Biochemist: The target is ATP synthase subunit delta from Clostridia: MSNRSLARRYAQALFLSSQEKDMLNEVEAELKMVVKTIEDSEQLAAIINRDVISPDEKKALLVKVFDGKISSQTMNFIKLVLDKRREKYLQEMLVEYTILANTARNMLEAEVRTAAELSPRQEEQLKKSLSDFTGKEVLLKIELDPSLLGGVVIRIGDKVYDGSARQQLQSLKKRLESVHFEGDRGEIAT

The starting minibinder is: SSSEDEKISNAILSMLMTLYQLIEQFPGNYEKGVKTFARLIKENEDEMTPEALKEAKEALKELQ

Modelled complex:
Amino acid sequence: MSNRSLARRYAQALFLSSQEKDMLNEVEAELKMVVKTIEDSEQLAAIINRDVISPDEKKALLVKVFDGKISSQTMNFIKLVLDKRREKYLQEMLVEYTILANTARNMLEAEVRTAAELSPRQEEQLKKSLSDFTGKEVLLKIELDPSLLGGVVIRIGDKVYDGSARQQLQSLKKRLESVHFEGDRGEIAT
Amino acid sequence: SSSEDEKISNAILSMLMTLYQLIEQFPGNYEKGVKTFARLIKENEDEMTPEALKEAKEALKELQ
Repeated sequence: MSNRSLARRYAQALFLSSQEKDMLNEVEAELKMVVKTIEDSEQLAAIINRDVISPDEKKALLVKVFDGKISSQTMNFIKLVLDKRREKYLQEMLVEYTILANTARNMLEAEVRTAAELSPRQEEQLKKSLSDFTGKEVLLKIELDPSLLGGVVIRIGDKVYDGSARQQLQSLKKRLESVHFEGDRGEIAT
Repeated sequence: SSSEDEKISNAILSMLMTLYQLIEQFPGNYEKGVKTFARLIKENEDEMTPEALKEAKEALKELQ
């Protein structure tokens, strides 16, 4: 098993647990702090990286350093890593965790209802456009709904976007602005 | 048929106007959103009626 494959397994376990507890960002920040603190202290790095020092001794040291500064979620993960003698891969675990957390934060699911089938080109245009507008990677869930009168309706989270309602509102707004705007224009009002 | 052509144009316009709403909801990407909206109109204009195209271009003007 490669070092990256091992680090990914540990990172994925931490990621899934942290996501379930809604702690993705907190755990990421805490793991970064732990890794950086170890890297920046020659004394701490020397102790953590010595094979002759038991996992229990290493855990006791890290509790003294980080107690009250990191969550039990992060502390329990670090303790597991020490018990398995995997502490030399902590930096790689952080890298893999960060990739997973970034992907989860940067994805957006868009439910699309459409009156007619979208061509592969139109589907790609929609996905790319939504990504450009939202700044996120968009996953499309497309459903054909023949009851829609020539329309496309998109749902993102709790919000629904329906262009036909917007078109009706814009048409009304233009009629109202045309009346007021003509009254305010010098060519017409004078 | 002309009825099928009108249905295709209306579907494109509905998609564009739905996307128009999203630009206003994500102001952190507004400039990119406006450029993308303009490009979408150009890429789809051949399948739009003159009336639908006029509405899409007017929506673009409101963003600029």

Structural biologist: Every structure and binding effect here is a prediction, with no binder ever made or tested.

Biochemist: What does E62→L do in the binder's third helix?

Structural biologist: It is expected to hurt. The glutamate hydrogen-bonds to target Q170, which a leucine side chain cannot do. The candidate has no reliable docked position, so its contacts are unknown.

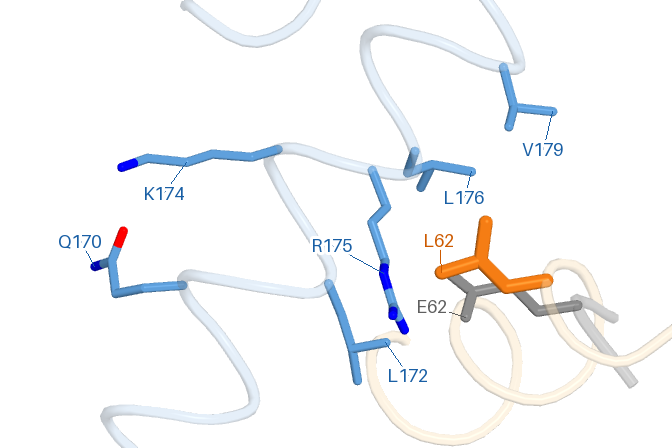
E62→L near target Q170, K174 and R175, with the old side chain gray, the new one orange and target residues blue. In every panel, a dashed line is a polar contact in that particular model; the text follows the consensus of the predictions, so the two can differ.

Biochemist: What about L19→I, E58→I and E62→Y together?

Structural biologist: These should hurt too. In the parent, first-helix L19 rests against target L126, S129, L130 and F133, while third-helix E58 and E62 make polar bonds to target K174 and Q170. Placement is again uncertain, and no single mutation can be blamed.

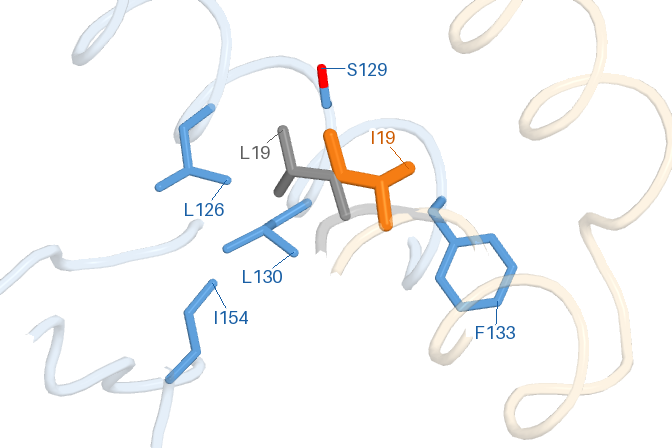
L19→I beside target L126, S129, L130 and F133.

Biochemist: And Q25→D, in the first helix?

Structural biologist: This is expected to help. Glutamine simply lies against target Y161. Aspartate keeps that contact, hydrogen-bonds to the tyrosine and forms a salt bridge with target K159, so the matching charge probably explains the gain. This candidate becomes the parent.

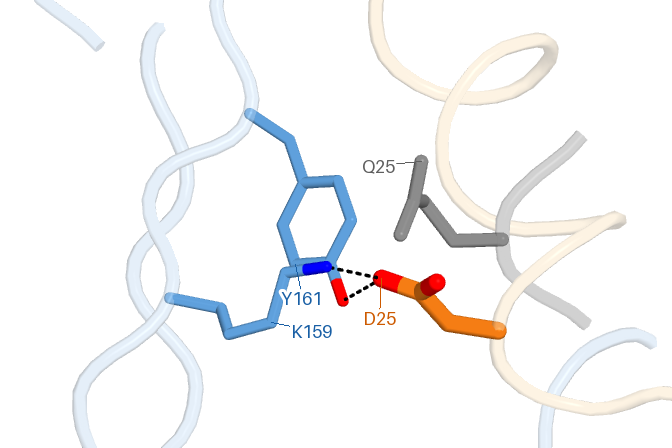
Q25→D with target K159 and Y161.

Biochemist: How do L22→I, T36→I and E55→M fare?

Structural biologist: Together they are predicted to help, and all are carried forward. Second-helix I36 gives up threonine's hydrogen bond to target D132 but still meets S129, D132 and F133, offering that aromatic ring a more hydrophobic neighbor. Binder I22 touches target F133 and Y161 as leucine did, while M55, replacing a glutamate that grazed target Q170, has no stable contact. The binder also shifts, so credit cannot be divided.

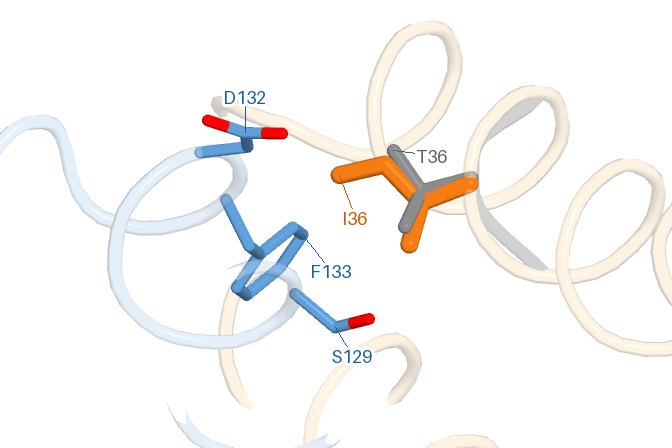
T36→I against target S129, D132 and F133, with the old binder laid onto the new pose.

Biochemist: What happens with Y30→M, E47→M and L63→F?

Structural biologist: The expectation is that they hurt. Binder positions 30 and 63 make no lasting target contact before or after. In the second helix, E47 forms a salt bridge with target R121, which methionine only brushes. Losing that pair is a plausible cause, though it is not isolated.

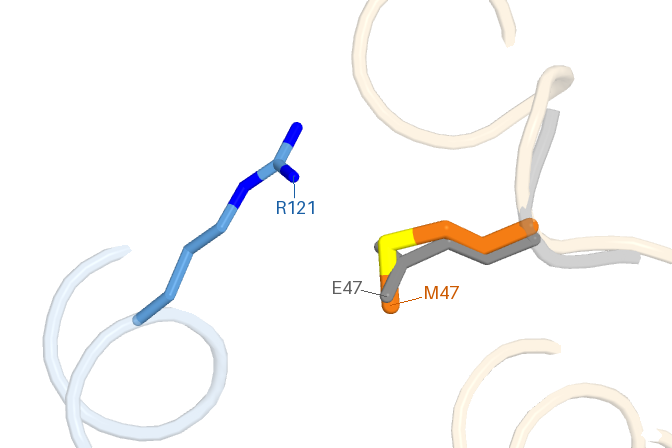
E47→M beside target R121.

Biochemist: And Q21→M, R39→Q and L63→E?

Structural biologist: This set is also expected to hurt. First-helix M21 trades a hydrogen bond to the target's D162 backbone for packing across Y161, D162 and R166. Second-helix Q39 loses arginine's salt bridge to target D132, along with an unfavorable closeness to K128, and position 63 stays off the interface. The lost bridge may matter most, but that is an inference.

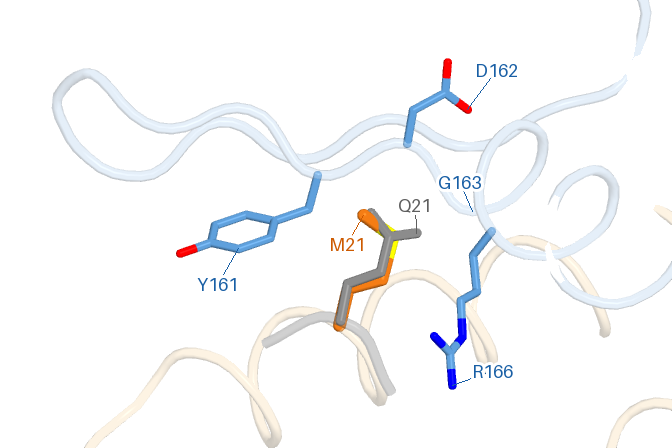
Q21→M among target Y161, D162 and R166.

Biochemist: Does E43→Q, in the second helix, matter?

Structural biologist: Little change is expected, so the parent stays. Both residues hydrogen-bond to target Q125 and make a backbone hydrogen bond with R121, suggesting that the charge is dispensable here.

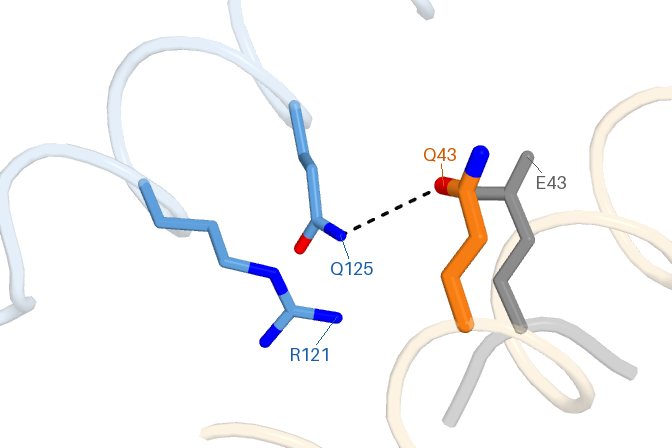
E43→Q with target R121 and Q125.

Biochemist: What about A11→Q, in the first helix?

Structural biologist: It is predicted to be neutral and is not kept. Alanine hardly reaches target V152, whereas glutamine lies against A116 and L118 and hydrogen-bonds to Q122 and the A116 and E117 backbone. Binder S14 loses contact with target G163, but it is unclear why the new bonds bring nothing.

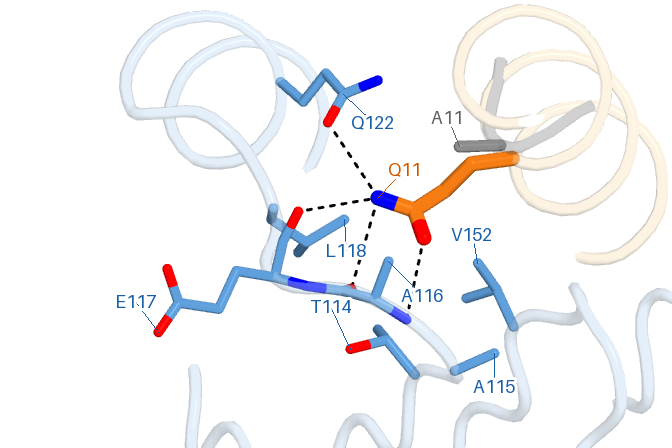
A11→Q near target A116, E117, L118 and Q122.

Biochemist: Take N10→L, I22→V and E62→Y.

Structural biologist: They are expected to hurt badly. Binder L10 loses asparagine's faint contact with target G150 and G151. The smaller V22 keeps target F133 and Y161 and adds L130. Y62 settles against target L172 and L176, where glutamate only skimmed R175 and L176. These contacts do not explain so large a drop.

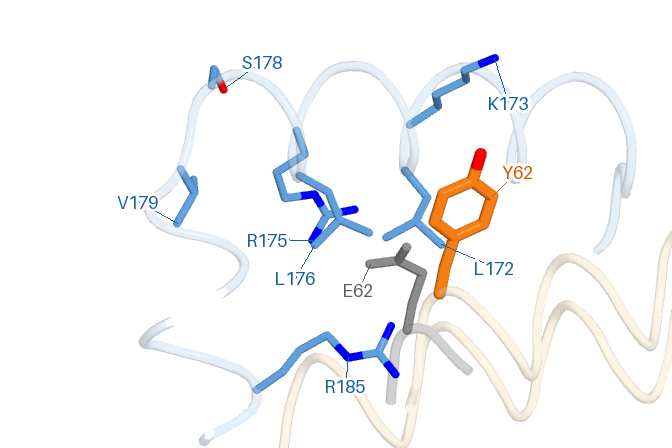
E62→Y near target L172, R175 and L176.

Biochemist: What does I36→E do alone?

Structural biologist: It should hurt severely. Glutamate keeps isoleucine's neighbors and adds a hydrogen bond to target S129, but it places a negative charge beside target D132. The binder shifts, and its S14 loses its hold on target V152. Repulsion and the loss of a hydrophobic partner for F133 are the likely causes.

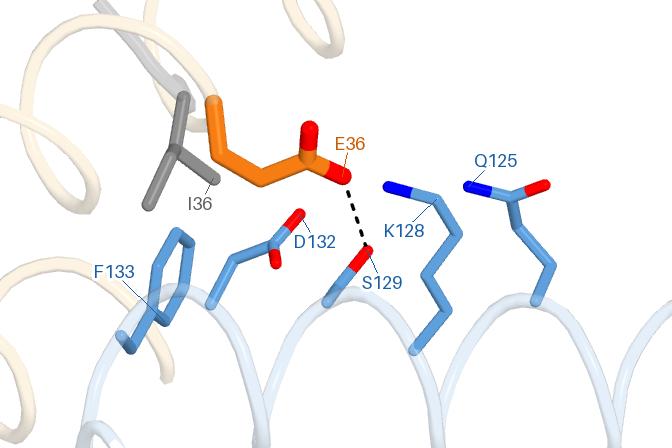
I36→E against target S129, D132 and F133.

Biochemist: And L19→D?

Structural biologist: Here the prediction is that it hurts a great deal. Leucine has no persistent target contact in this parent, while aspartate touches target F133. A carboxylate is probably costly to bury near that ring and target L126 and L130, and leucine may also support the binder's own fold.

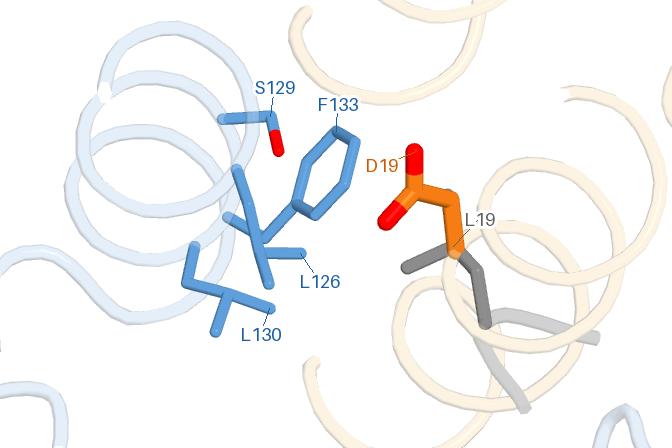
L19→D near target L126, L130 and F133.

Biochemist: How about N29→K, in the loop after the first helix?

Structural biologist: No real difference is expected, and the parent stands. Both residues lean on target F133, and the hydrogen bond moves from the F133 backbone to that of T134, apparently an even trade.

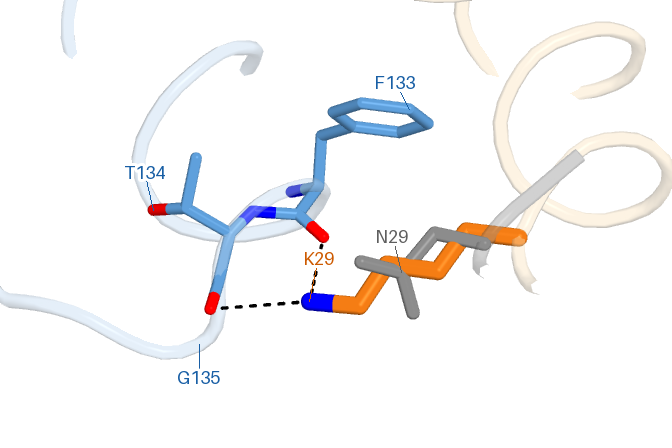
N29→K beside target F133 and T134.

Biochemist: What comes of P27→Q with E62→Y?

Structural biologist: The pair is expected to hurt. Binder loop position 27 stays clear of the target, and Y62 just grazes target R175, much as glutamate did. Binder K32 loses contact with target F133, but the contacts offer little explanation. Proline may help shape the loop, or the acid may suit the nearby basic residues.

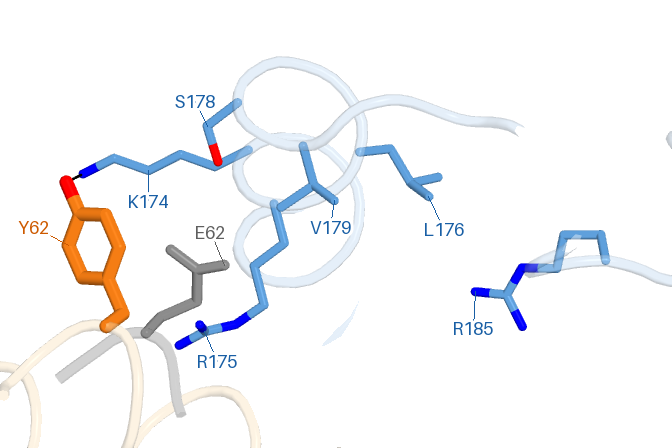
E62→Y near target K174, R175 and L176.

Biochemist: And E47→D?

Structural biologist: That should neither help nor hurt, so it is not adopted. The shorter acid keeps the salt bridge to target R121, suggesting that charge matters more than length here.

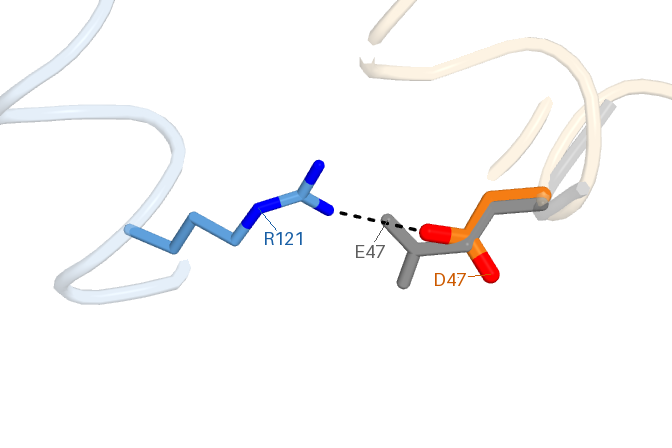
E47→D with target R121.

Biochemist: What about T18→A and Q21→L, both in the first helix?

Structural biologist: They are expected to help, giving a new parent. Alanine keeps threonine's contacts with target I154 and Y161 but lets go of V152, which binder M15 now touches. Leucine gives up glutamine's hydrogen bond to the target's D162 backbone and spreads over Y161, D162 and R166. Binder S14 gains a hydrogen bond to the target's S164 backbone. The helix may sit more snugly, though neither mutation earns separate credit, and M21 made similar contacts in a poorer candidate.

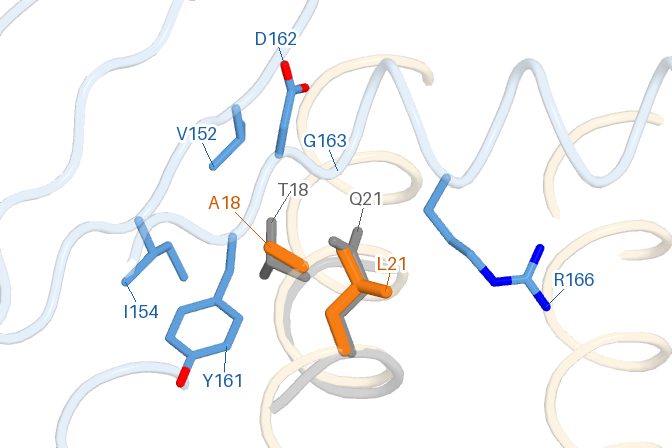
T18→A and Q21→L against target V152, I154, Y161, D162 and R166.

Biochemist: How do A11→Q, E43→Q and K54→E fare?

Structural biologist: Their expected net effect is negligible, and none is kept. Binder Q11 turns alanine's light contacts into packing on target A116, L118 and V152, plus a hydrogen bond to the A116 backbone. Q43 preserves glutamate's bonds, and third-helix E54 replaces a like-charge approach to target K174 with a salt bridge. Binder I12 and E47 both lose target Q122, which may offset these gains.

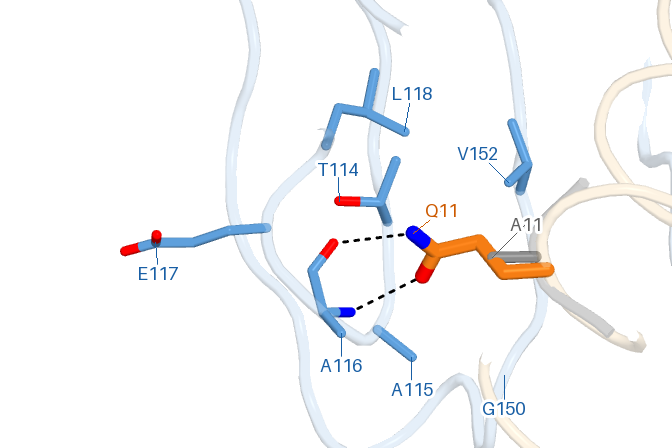
A11→Q near target A116, L118 and V152.

Biochemist: Which design comes out best overall?

Structural biologist: The one with T18→A, Q21→L, L22→I, Q25→D, T36→I and E55→M, which has a confidently modelled interface and is predicted to bind far better than the start: SSSEDEKISNAILSMLMALYLIIEDFPGNYEKGVKIFARLIKENEDEMTPEALKMAKEALKELQ

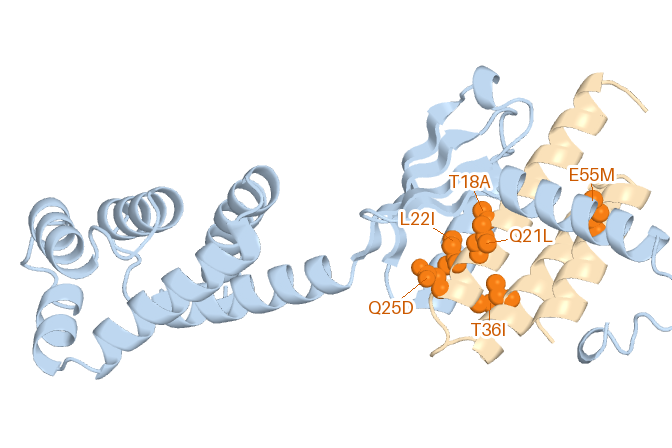
The final complex, with the target pale blue, the binder pale orange and side chains that differ from the start as orange spheres.

Biochemist: So what does this target want from a binder?

Structural biologist: The predictions favor hydrophobic side chains around target F133, I154 and Y161: a small residue at binder position 18, leucine at 21, isoleucine at 22 and 36, and the original I23 and F26. Several of these arrived in groups, so their individual worth is uncertain. Binder S14 ties the first helix to the target backbone, with M15 and M17 packing alongside.

Around that core they favor complementary charges: aspartate at binder position 25 for target K159 and, more tentatively, arginine at 39 for D132, either acid at 47 for R121, and glutamates at 58 and 62 for K174 and R166. Binder positions 11, 29 and 43 tolerate the polar swaps tried. The predictions argue strongly against acids at 19 or 36, beside target F133, and against leucine or tyrosine at 62, since every candidate carrying either fares worse.